# A nanobody against a helical face of a Roadblock/LAMTOR2 protein

The surface covered by this nanobody was a largely helical patch of a Roadblock/LAMTOR2 domain-containing protein from Neptunomonas, with hydrophobic side chains lying among lysines and a glutamate. Structures were predicted, and each effect came from comparing the modelled interfaces, so nothing here was measured.

Target sequence: MSQILTKLDKLSGSECSVLFSGTKPIASSFPKDKLLYLKLGHQAFTLIFKQATKTNPDYDEAHIQIGHYRLMCYRVNDTSLFIALLPERSEIHKAQRVLRESRPLFIKMIAKLTQASDKLKPAN

Starting nanobody: QVQLQESGGGLVQAGGSLRLSCAASGSISSSYIETWYRQAPGKQREWVATMSYYGLVLYASSVEGRFTLSRDNAKNTVYLQMNSLKPEDTAVYYCNLETGGRDYWGQGTQVTVSS

A model of the two together, with the target as the first chain:
């Protein structure tokens, strides 16, 4: 699964990225020395989307700057976030296009990685 | 408005191969993602494989290593190459295209794998 994120990072120009299901990072290309950005980003974006979706439930993209990096976050569904870490001089429009158009793939990744394969665990 | 046509299904012996096609016609004005599902009689529809707009492919664990998804952009056609077929692969295979917040489905093609 991290190989898919590594390939996506090359397409978007991000340095690393992470997919959250709830509070759990279910796939990540973040190295150990970038985990502070991941933690701070997740906290910030959780709060941002909590407030923004009160006024418009369709808000699904947010950006923050931490140091010399831009973090871009996409709300995949009500409980899932995708976060990418980009150097501050990155091609922002390219990253936005690639990541926005990848949201349906993130949904399939969540289903595969959370053991939410309904055919393997029938509800009743 | 998009229309999908699956083809390439049939009867094959276990260990054999088939190539399914999903041809898209009509106007696709935004990015899209293509997915194969399958449904055996009396079972829920099962996800098989997905190709993103940028060509990234994700497979279900039950088919990974045996099935390969590819695209011919000139023909607006996606192919599912199915190798080392097993009786449990017997199902109706459906092509799905997701674009502009809408889902489009083909009518399905039957794949039957005899032991």
């Amino acid at each position: 699964m991290s190989q898919i994120l590594t390939k996506l990072d090359k397409l978007s120009g991000s340095e690393c990225s992470v997919l959250f299901s709830g509070t759990k990072p279910i796939a990540s290309s973040f190295p150990k020395d970038k985990l502070l950005y991941l933690k701070l980003g997740h906290q910030a974006f959780t709060l941002i989307f909590k407030q923004a979706t009160k006024t418009n439930p369709d808000y699904d993209e947010a950006h923050i700057q931490i140091g010399h990096y831009r973090l871009m976050c996409y709300r995949v569904n009500d409980t899932s976030l995708f976060i990418a870490l980009l150097p501050e001089r990155s091609e922002i429009h390219k990253a936005q296009r690639v990541l926005r158009e990848s949201r349906p793939l993130f949904i399939k990744m969540i289903a595969k990685l959370t053991q939410a394969s309904d055919k393997l665990k029938p509800a009743n | 408005q998009v229309q999908l046509q699956e083809s390439g299904g049939g009867l094959v012996q276990a260990g054999g191969s088939l190539r399914l096609s999903c041809a898209a016609s009509g106007s696709i004005s935004s990015s899209y993602i293509e997915t194969w599902y399958r449904q055996a009689p009396g079972k829920q529809r099962e996800w098989v494989a997905t190709m993103s707009y940028y060509g990234l492919v994700l497979y279900a664990s039950s088919v990974e290593g045996r099935f390969t998804l590819s695209r011919d952009n000139a023909k607006n056609t996606v192919y599912l190459q199915m190798n080392s077929l097993k009786p449990e692969d017997t199902a109706v295979y459906y092509c799905n295209l997701e674009t502009g917040g809408r889902d489009y489905w083909g009518q399905g093609t039957q794949v039957t794998v005899s032991s």

Numbering runs sequentially along each chain rather than following an antibody scheme. Initially, the binder's CDR2 loop lay across target Leu8, Leu11, Leu105 and Met109, CDR1 reached target Glu101 and Pro104, and the framework met target Lys108 and Lys112. Every substitution was made in the binder, and each design was built on and compared with the best so far, the incumbent.

## Thr35→Ile, Tyr53→Arg and Leu58→Asn

This design was predicted to bind far worse and yielded no reliable pose. Thr35 in CDR1 and Tyr53 in CDR2 had only grazed the target, whereas Leu58 in CDR2 had rested against target Met1, Lys108, Met109 and Lys112. A polar amide probably suited that pocket poorly, although none of the changes was isolated.

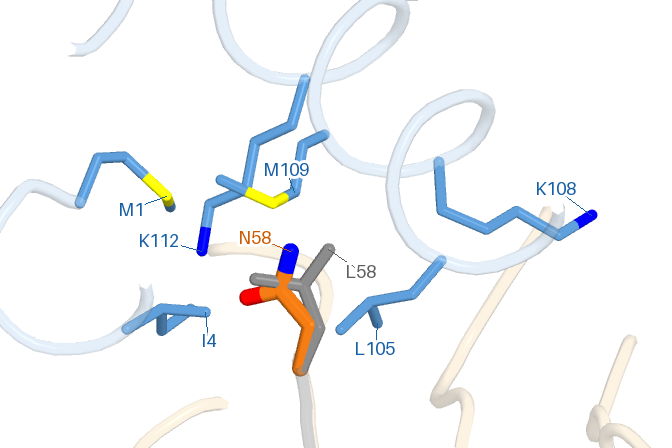
Leu58→Asn laid onto the earlier pose near target Met1, Lys108, Met109 and Lys112, with the old side chain gray, the new one orange and target residues blue. Throughout, dashed lines are the polar contacts of just the one model drawn; only those that persist from model to model count as bonds in the text.

## Ser52→Asn

This CDR2 substitution was predicted to bind better and became the incumbent. Serine had leaned on target Leu105, while asparagine only brushed Leu105 and Ser102, which hardly explained the gain. Elsewhere, binder Arg45 gained a hydrogen bond to the backbone of target Lys121, and binder Asp103 a salt bridge to its side chain.

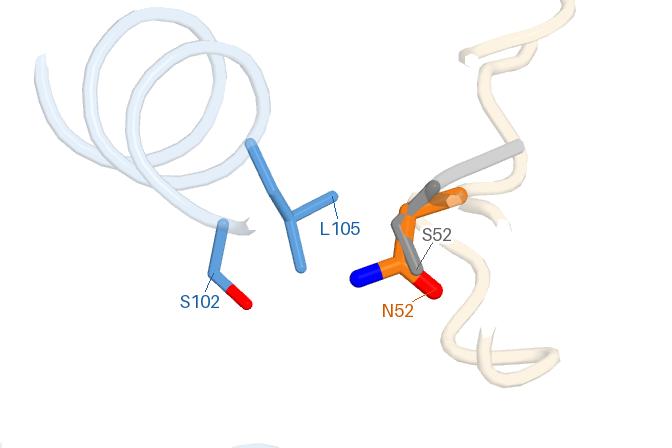
Ser52→Asn beside target Ser102 and Leu105.

## Ser31→Arg, Leu56→Gly and Leu58→Val

The trio scored far below the incumbent, with no dependable placement. Ser31 in CDR1 had touched target Glu101, and Leu56 in CDR2 had nestled among target Lys7, Leu8, Leu11 and Leu105. Deleting one leucine side chain and shortening the other plausibly removed much of the hydrophobic contact.

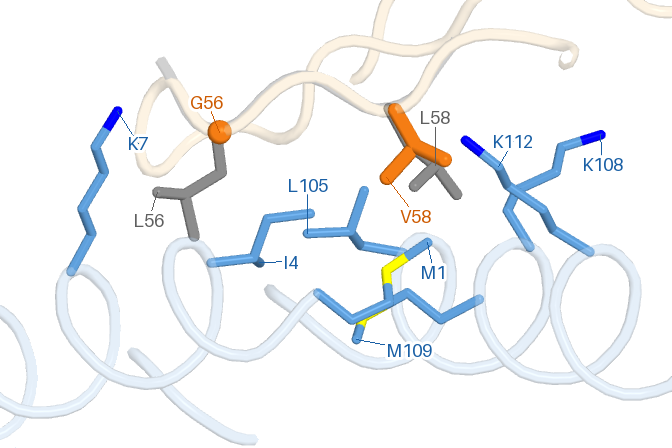
Leu56→Gly and Leu58→Val laid onto the earlier pose near target Ile4, Lys7, Leu105 and Met109.

## Leu56→Thr, Val57→Ile and Leu58→Gln

These substitutions were computed to be strongly unfavorable, leaving the binder's position uncertain. Val57 had merely skimmed target Ile4. The likelier problem was that both flanking leucines became polar, and burying polar groups against hydrocarbon costs them their bonds to water.

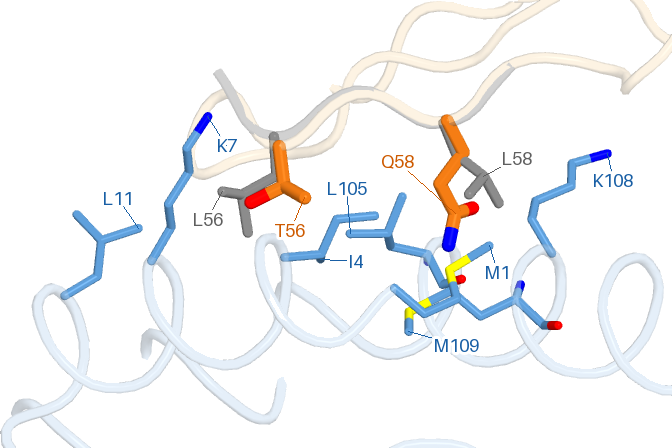
Leu56→Thr and Leu58→Gln laid onto the earlier pose near target Ile4, Leu11, Leu105 and Met109.

## Asn52→Tyr and Leu58→Trp

Predicted binding was far worse, and no trustworthy complex emerged. Large rings may have crowded the spaces that Asn52 had occupied near target Leu105 and Leu58 near target Met109.

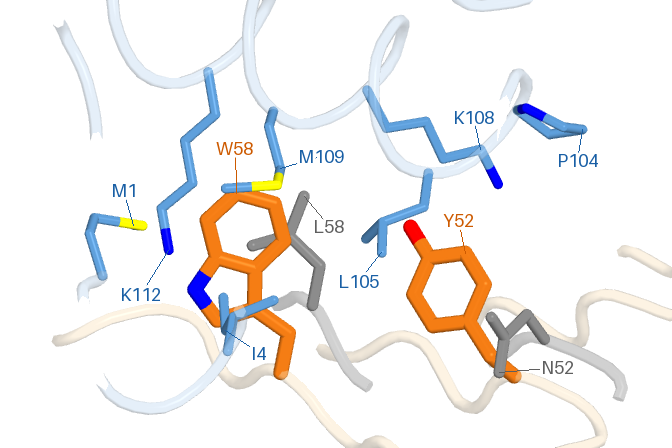
Asn52→Tyr and Leu58→Trp with target Pro104, Leu105, Lys108 and Met109.

## Ile33→Pro and Tyr54→Met

The pair was predicted to be very harmful and gave no convincing pose. Tyr54 in CDR2 had lain against target Leu11, Val98 and Glu101, hydrogen-bonding to the last, and methionine has no hydroxyl to do likewise. Proline may also have distorted CDR1 where Ile33 had met target Pro104.

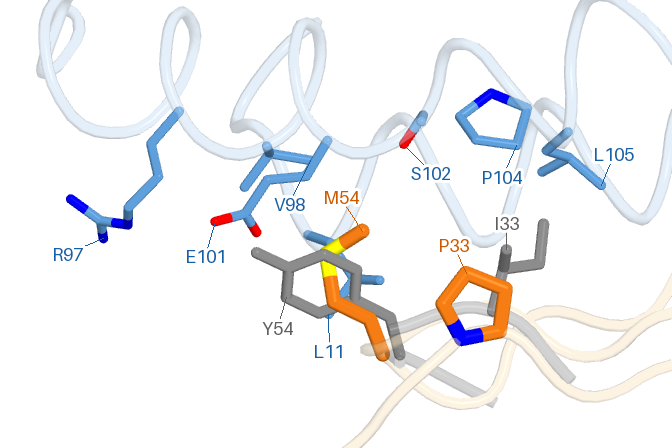
Ile33→Pro and Tyr54→Met with target Leu11, Val98, Glu101 and Pro104.

## Ser31→Arg, Leu56→Trp and Leu58→Tyr

This design scored far below the incumbent and could not be placed with confidence. Arginine might have paired with target Glu101, but two bulky aromatics perhaps failed to fit where the leucines had flanked target Leu105.

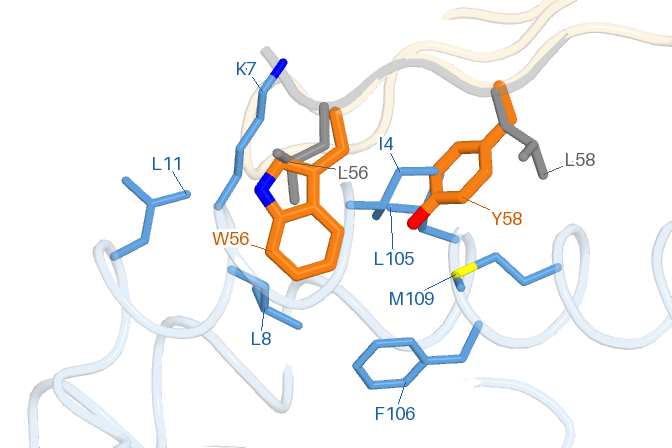
Leu56→Trp and Leu58→Tyr laid onto the earlier pose near target Leu8, Leu11, Leu105 and Met109.

## Leu58→Trp, Tyr59→Glu and Asp103→Gln

The combination was computed to be highly unfavorable, without a reliable pose. Besides enlarging position 58, it removed the charge with which Asp103 in CDR3 had paired with target Lys121. Tyr59 in CDR2 had bonded to target Lys112 through its backbone, so its side chain's role was unclear.

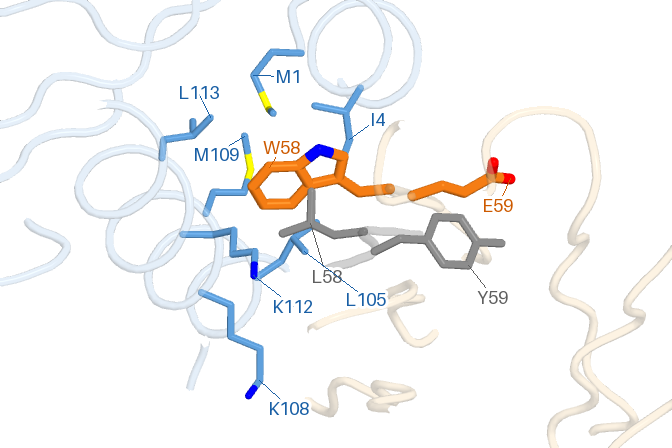
Leu58→Trp and Tyr59→Glu with target Lys108, Met109 and Lys112.

## Ser31→Thr

The added methyl group was predicted to be harmful. Threonine touched target Glu101 just as serine had, so local contacts offered no explanation. Farther away, binder Arg45 lost its hydrogen bond to target Lys121.

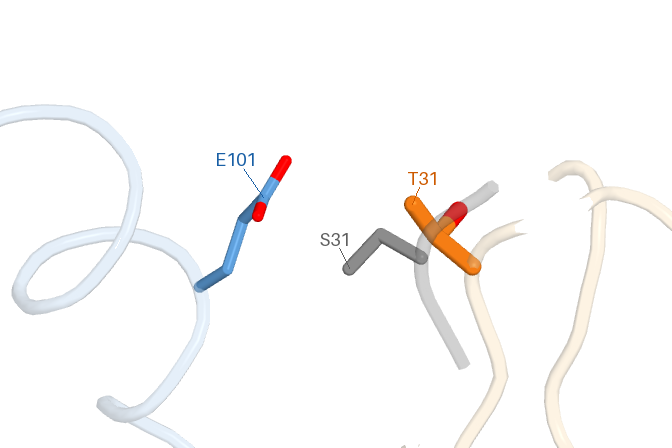
Ser31→Thr beside target Glu101.

## Ser31→Leu and Leu58→Ile

This pair was predicted to bind worse. Leu31 stayed against target Glu101, offering only hydrocarbon to a charged group. Ile58 kept most of leucine's neighbors but exchanged target Ile4 for Leu105. Either the chemical mismatch or the altered branching could have been responsible.

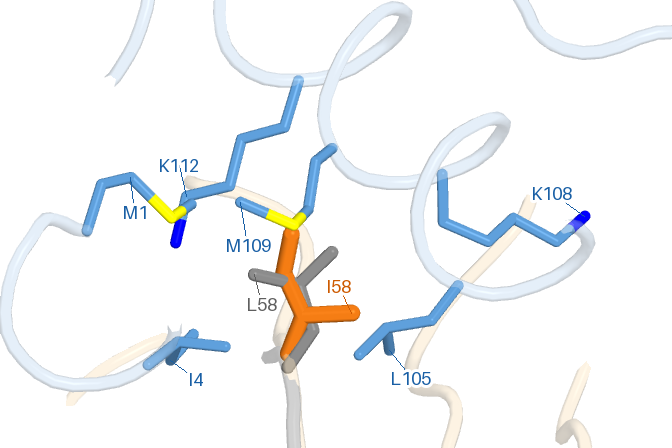
Leu58→Ile among target Met1, Ile4, Leu105, Lys108, Met109 and Lys112.

## Glu34→Met, Asn52→Ser and Thr99→Leu

The design scored about level with the incumbent and was not kept. Positions 34 in CDR1 and 99 in CDR3 made no lasting target contact before or after. Ser52 returned to target Leu105 and binder Ser31 gained a hydrogen bond to target Glu101, while binder Arg45 and Trp105 lost contact with target Lys121. Asn52 thus seemed dispensable in this combination.

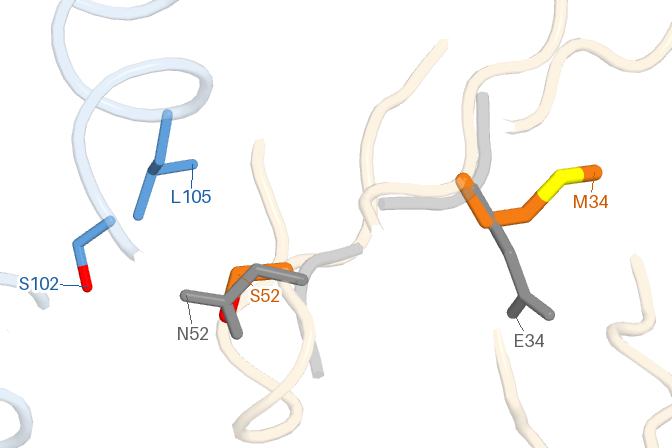
Glu34→Met and Asn52→Ser, with target Ser102 and Leu105.

## Tyr53→Arg and Val57→Ala

These CDR2 substitutions were computed to be favorable, and both were carried forward. Tyr53 had lacked a steady partner, whereas arginine formed a salt bridge with target Glu101. Ala57 skimmed target Ile4 as valine had. The charge pair was the likelier source of the gain, though it was not isolated and other contacts shifted: binder Ile33 reached target Leu105, and binder Trp47 traded target Lys108 for Leu120.

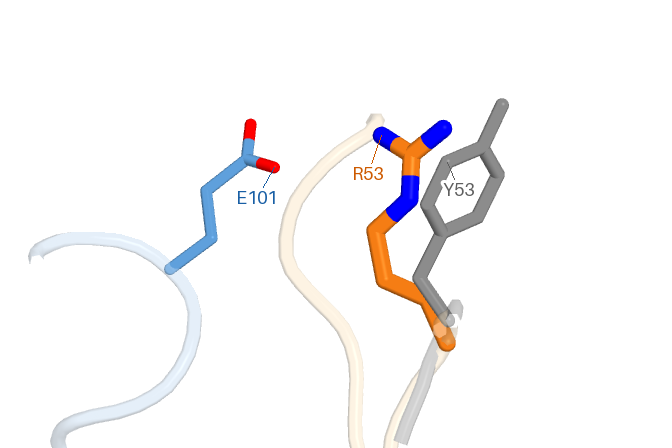
Tyr53→Arg beside target Glu101.

## Leu58→Asp

Aspartate was predicted to bind worse. It formed a salt bridge with target Lys112 and still touched Ile4, but gave up Met1, Lys108 and Met109. Binder Leu56 also lost target Leu105. The new charge pair apparently could not repay the lost hydrophobic packing.

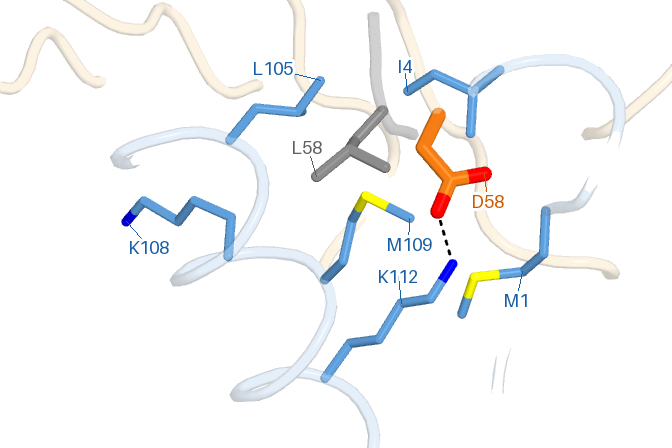
Leu58→Asp among target Met1, Ile4, Lys108, Met109 and Lys112.

## Thr35→Trp

This substitution scored below the incumbent. Threonine had barely reached target Lys108, while tryptophan pressed against Pro104, Lys108 and Lys121. However, binder Trp47 lost target Lys112 and binder Thr50 lost target Lys108, each finding another partner. The ring may have unsettled its neighbors more than it helped.

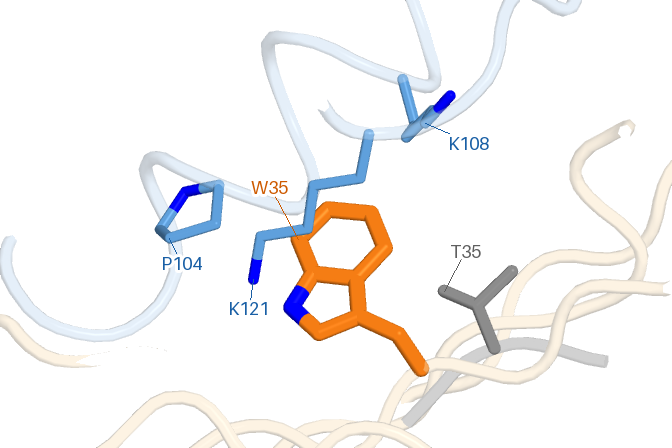
Thr35→Trp with target Pro104, Lys108 and Lys121.

## Thr35→Val and Leu56→Phe

The pair was predicted to be very harmful. Val35 made fuller contact with target Lys108, and Phe56 retained leucine's neighbors, target Lys7, Leu8, Leu11 and Leu105. The contacts did not explain the drop, though a rigid ring may have fitted that pocket poorly.

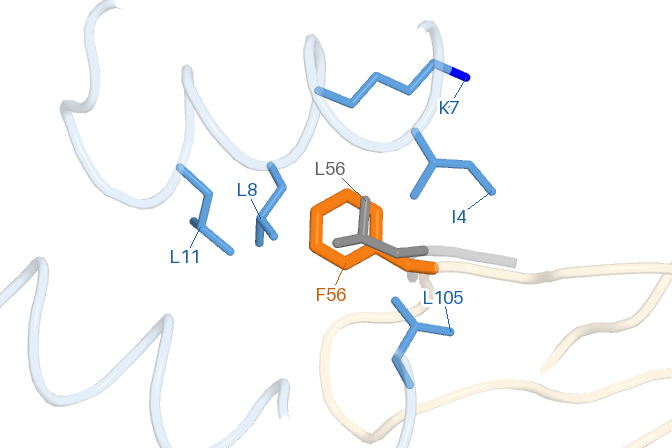
Leu56→Phe among target Ile4, Lys7, Leu8, Leu11 and Leu105.

## Asn52→Phe, Tyr54→Arg and Tyr59→Phe

This design was predicted to bind far worse, with no credible pose. Arginine put a charge where Tyr54 had covered target Leu11 and Val98, and Phe52 added bulk near target Leu105. Either seemed more disruptive than removing the hydroxyl from Tyr59, whose bond came from its backbone.

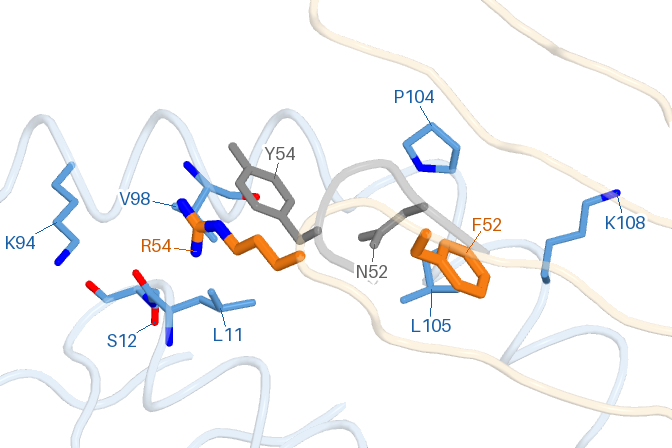
Asn52→Phe and Tyr54→Arg laid onto the earlier pose near target Leu11, Val98, Pro104 and Leu105.

## Ile33→His, Tyr54→Ser and Leu56→Arg

These changes scored far below the incumbent and left the pose unresolved. All three replaced side chains that had covered hydrophobic target residues, including Leu8, Leu11, Val98 and Pro104, with more polar ones. That shared loss was a plausible cause.

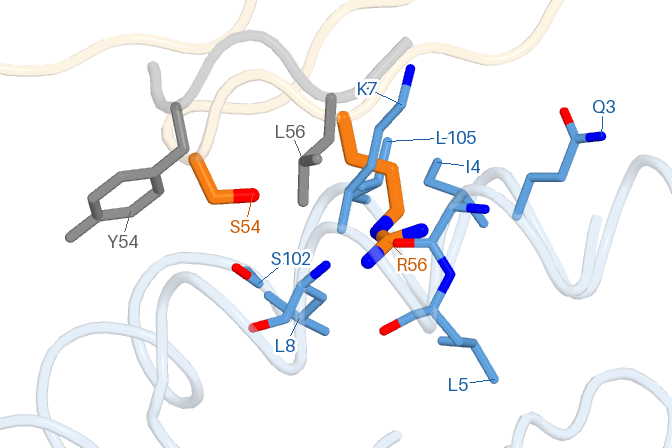
Tyr54→Ser and Leu56→Arg laid onto the earlier pose near target Ile4, Lys7, Leu8 and Leu105.

## Ile33→Ala and Leu58→Phe

The pair was predicted to be roughly harmless, and the incumbent stayed. Ala33 kept target Pro104 but lost Leu105. Phe58 picked up target Leu105 and Lys112, lost Met1, and retained Ile4, Lys108 and Met109. A ring was therefore tolerable here, although opposing effects may have cancelled.

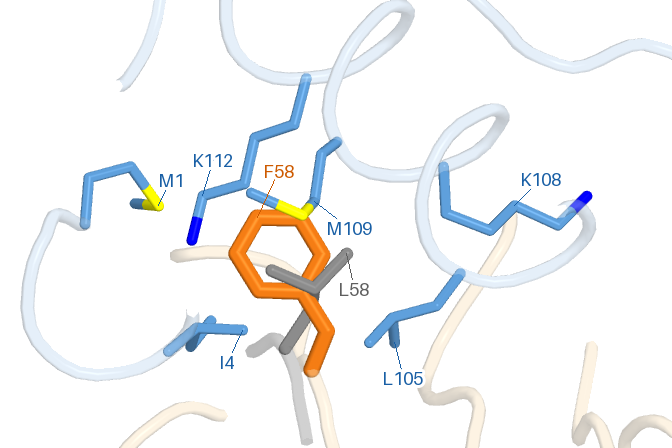
Leu58→Phe among target Ile4, Leu105, Lys108, Met109 and Lys112.

## Ser31→Thr, Ile33→Leu and Thr99→Gln

This combination was predicted to be helpful and became the incumbent. Leu33 kept target Pro104 and Leu105 and added Lys108, which binder Thr50 relinquished. Thr31 sat more firmly against target Glu101, joined by binder Ser30, while position 99 remained without a steady contact. Because Ser31→Thr alone had been unfavorable earlier, the benefit may have come from Leu33 or from the changed surroundings.

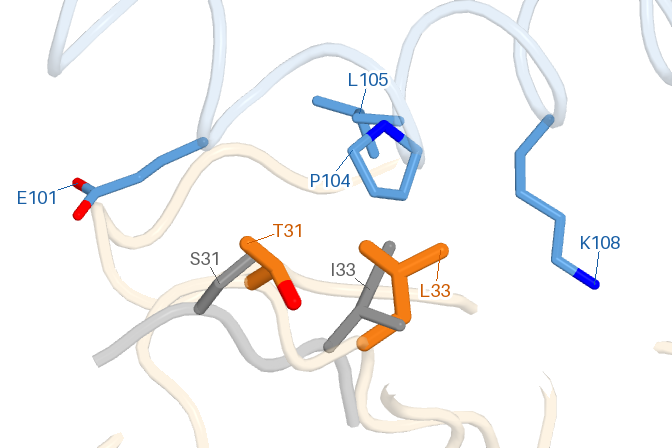
Ser31→Thr and Ile33→Leu with target Glu101, Pro104, Leu105 and Lys108.

## The resulting nanobody

That last design was the best overall, with a confidently modelled interface and far better predicted binding than the start. It carried Ser31→Thr, Ile33→Leu, Ser52→Asn, Tyr53→Arg, Val57→Ala and Thr99→Gln.

Final sequence: QVQLQESGGGLVQAGGSLRLSCAASGSISSTYLETWYRQAPGKQREWVATMNRYGLALYASSVEGRFTLSRDNAKNTVYLQMNSLKPEDTAVYYCNLEQGGRDYWGQGTQVTVSS

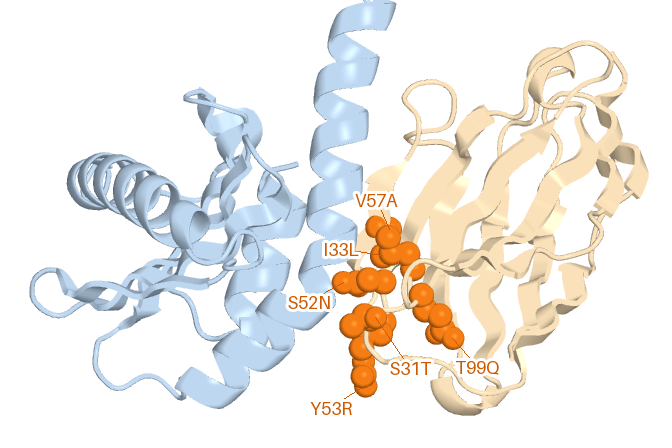
The final complex, with the target pale blue, the binder pale orange and side chains that differ from the start as orange spheres.

## What this target wants from a binder

The predictions favored a hydrophobic center of moderately sized side chains. Binder Leu56 covered target Ile4, Lys7, Leu8, Leu11 and Leu105, while binder Leu58 covered target Met1, Ile4, Leu105, Lys108 and Met109. Binder Leu33 extended this patch toward target Pro104, and binder Tyr54 combined a ring against target Leu11 and Val98 with a hydrogen bond to Glu101.

Around that center, they favored complementary charge and hydrogen bonding. Target Glu101 paired with binder Arg53 and Ser30, and target Lys108 with binder Glu98. Target Lys112 engaged binder Glu64, Trp47 and the backbone of Tyr59.

The predictions disfavored tryptophan at binder position 35 and polar residues at 58, where even a new salt bridge did not compensate and only phenylalanine appeared in a design that held level. Every design replacing binder Tyr54 or Leu56 scored far lower, though always alongside other substitutions, so the computed evidence supported keeping both.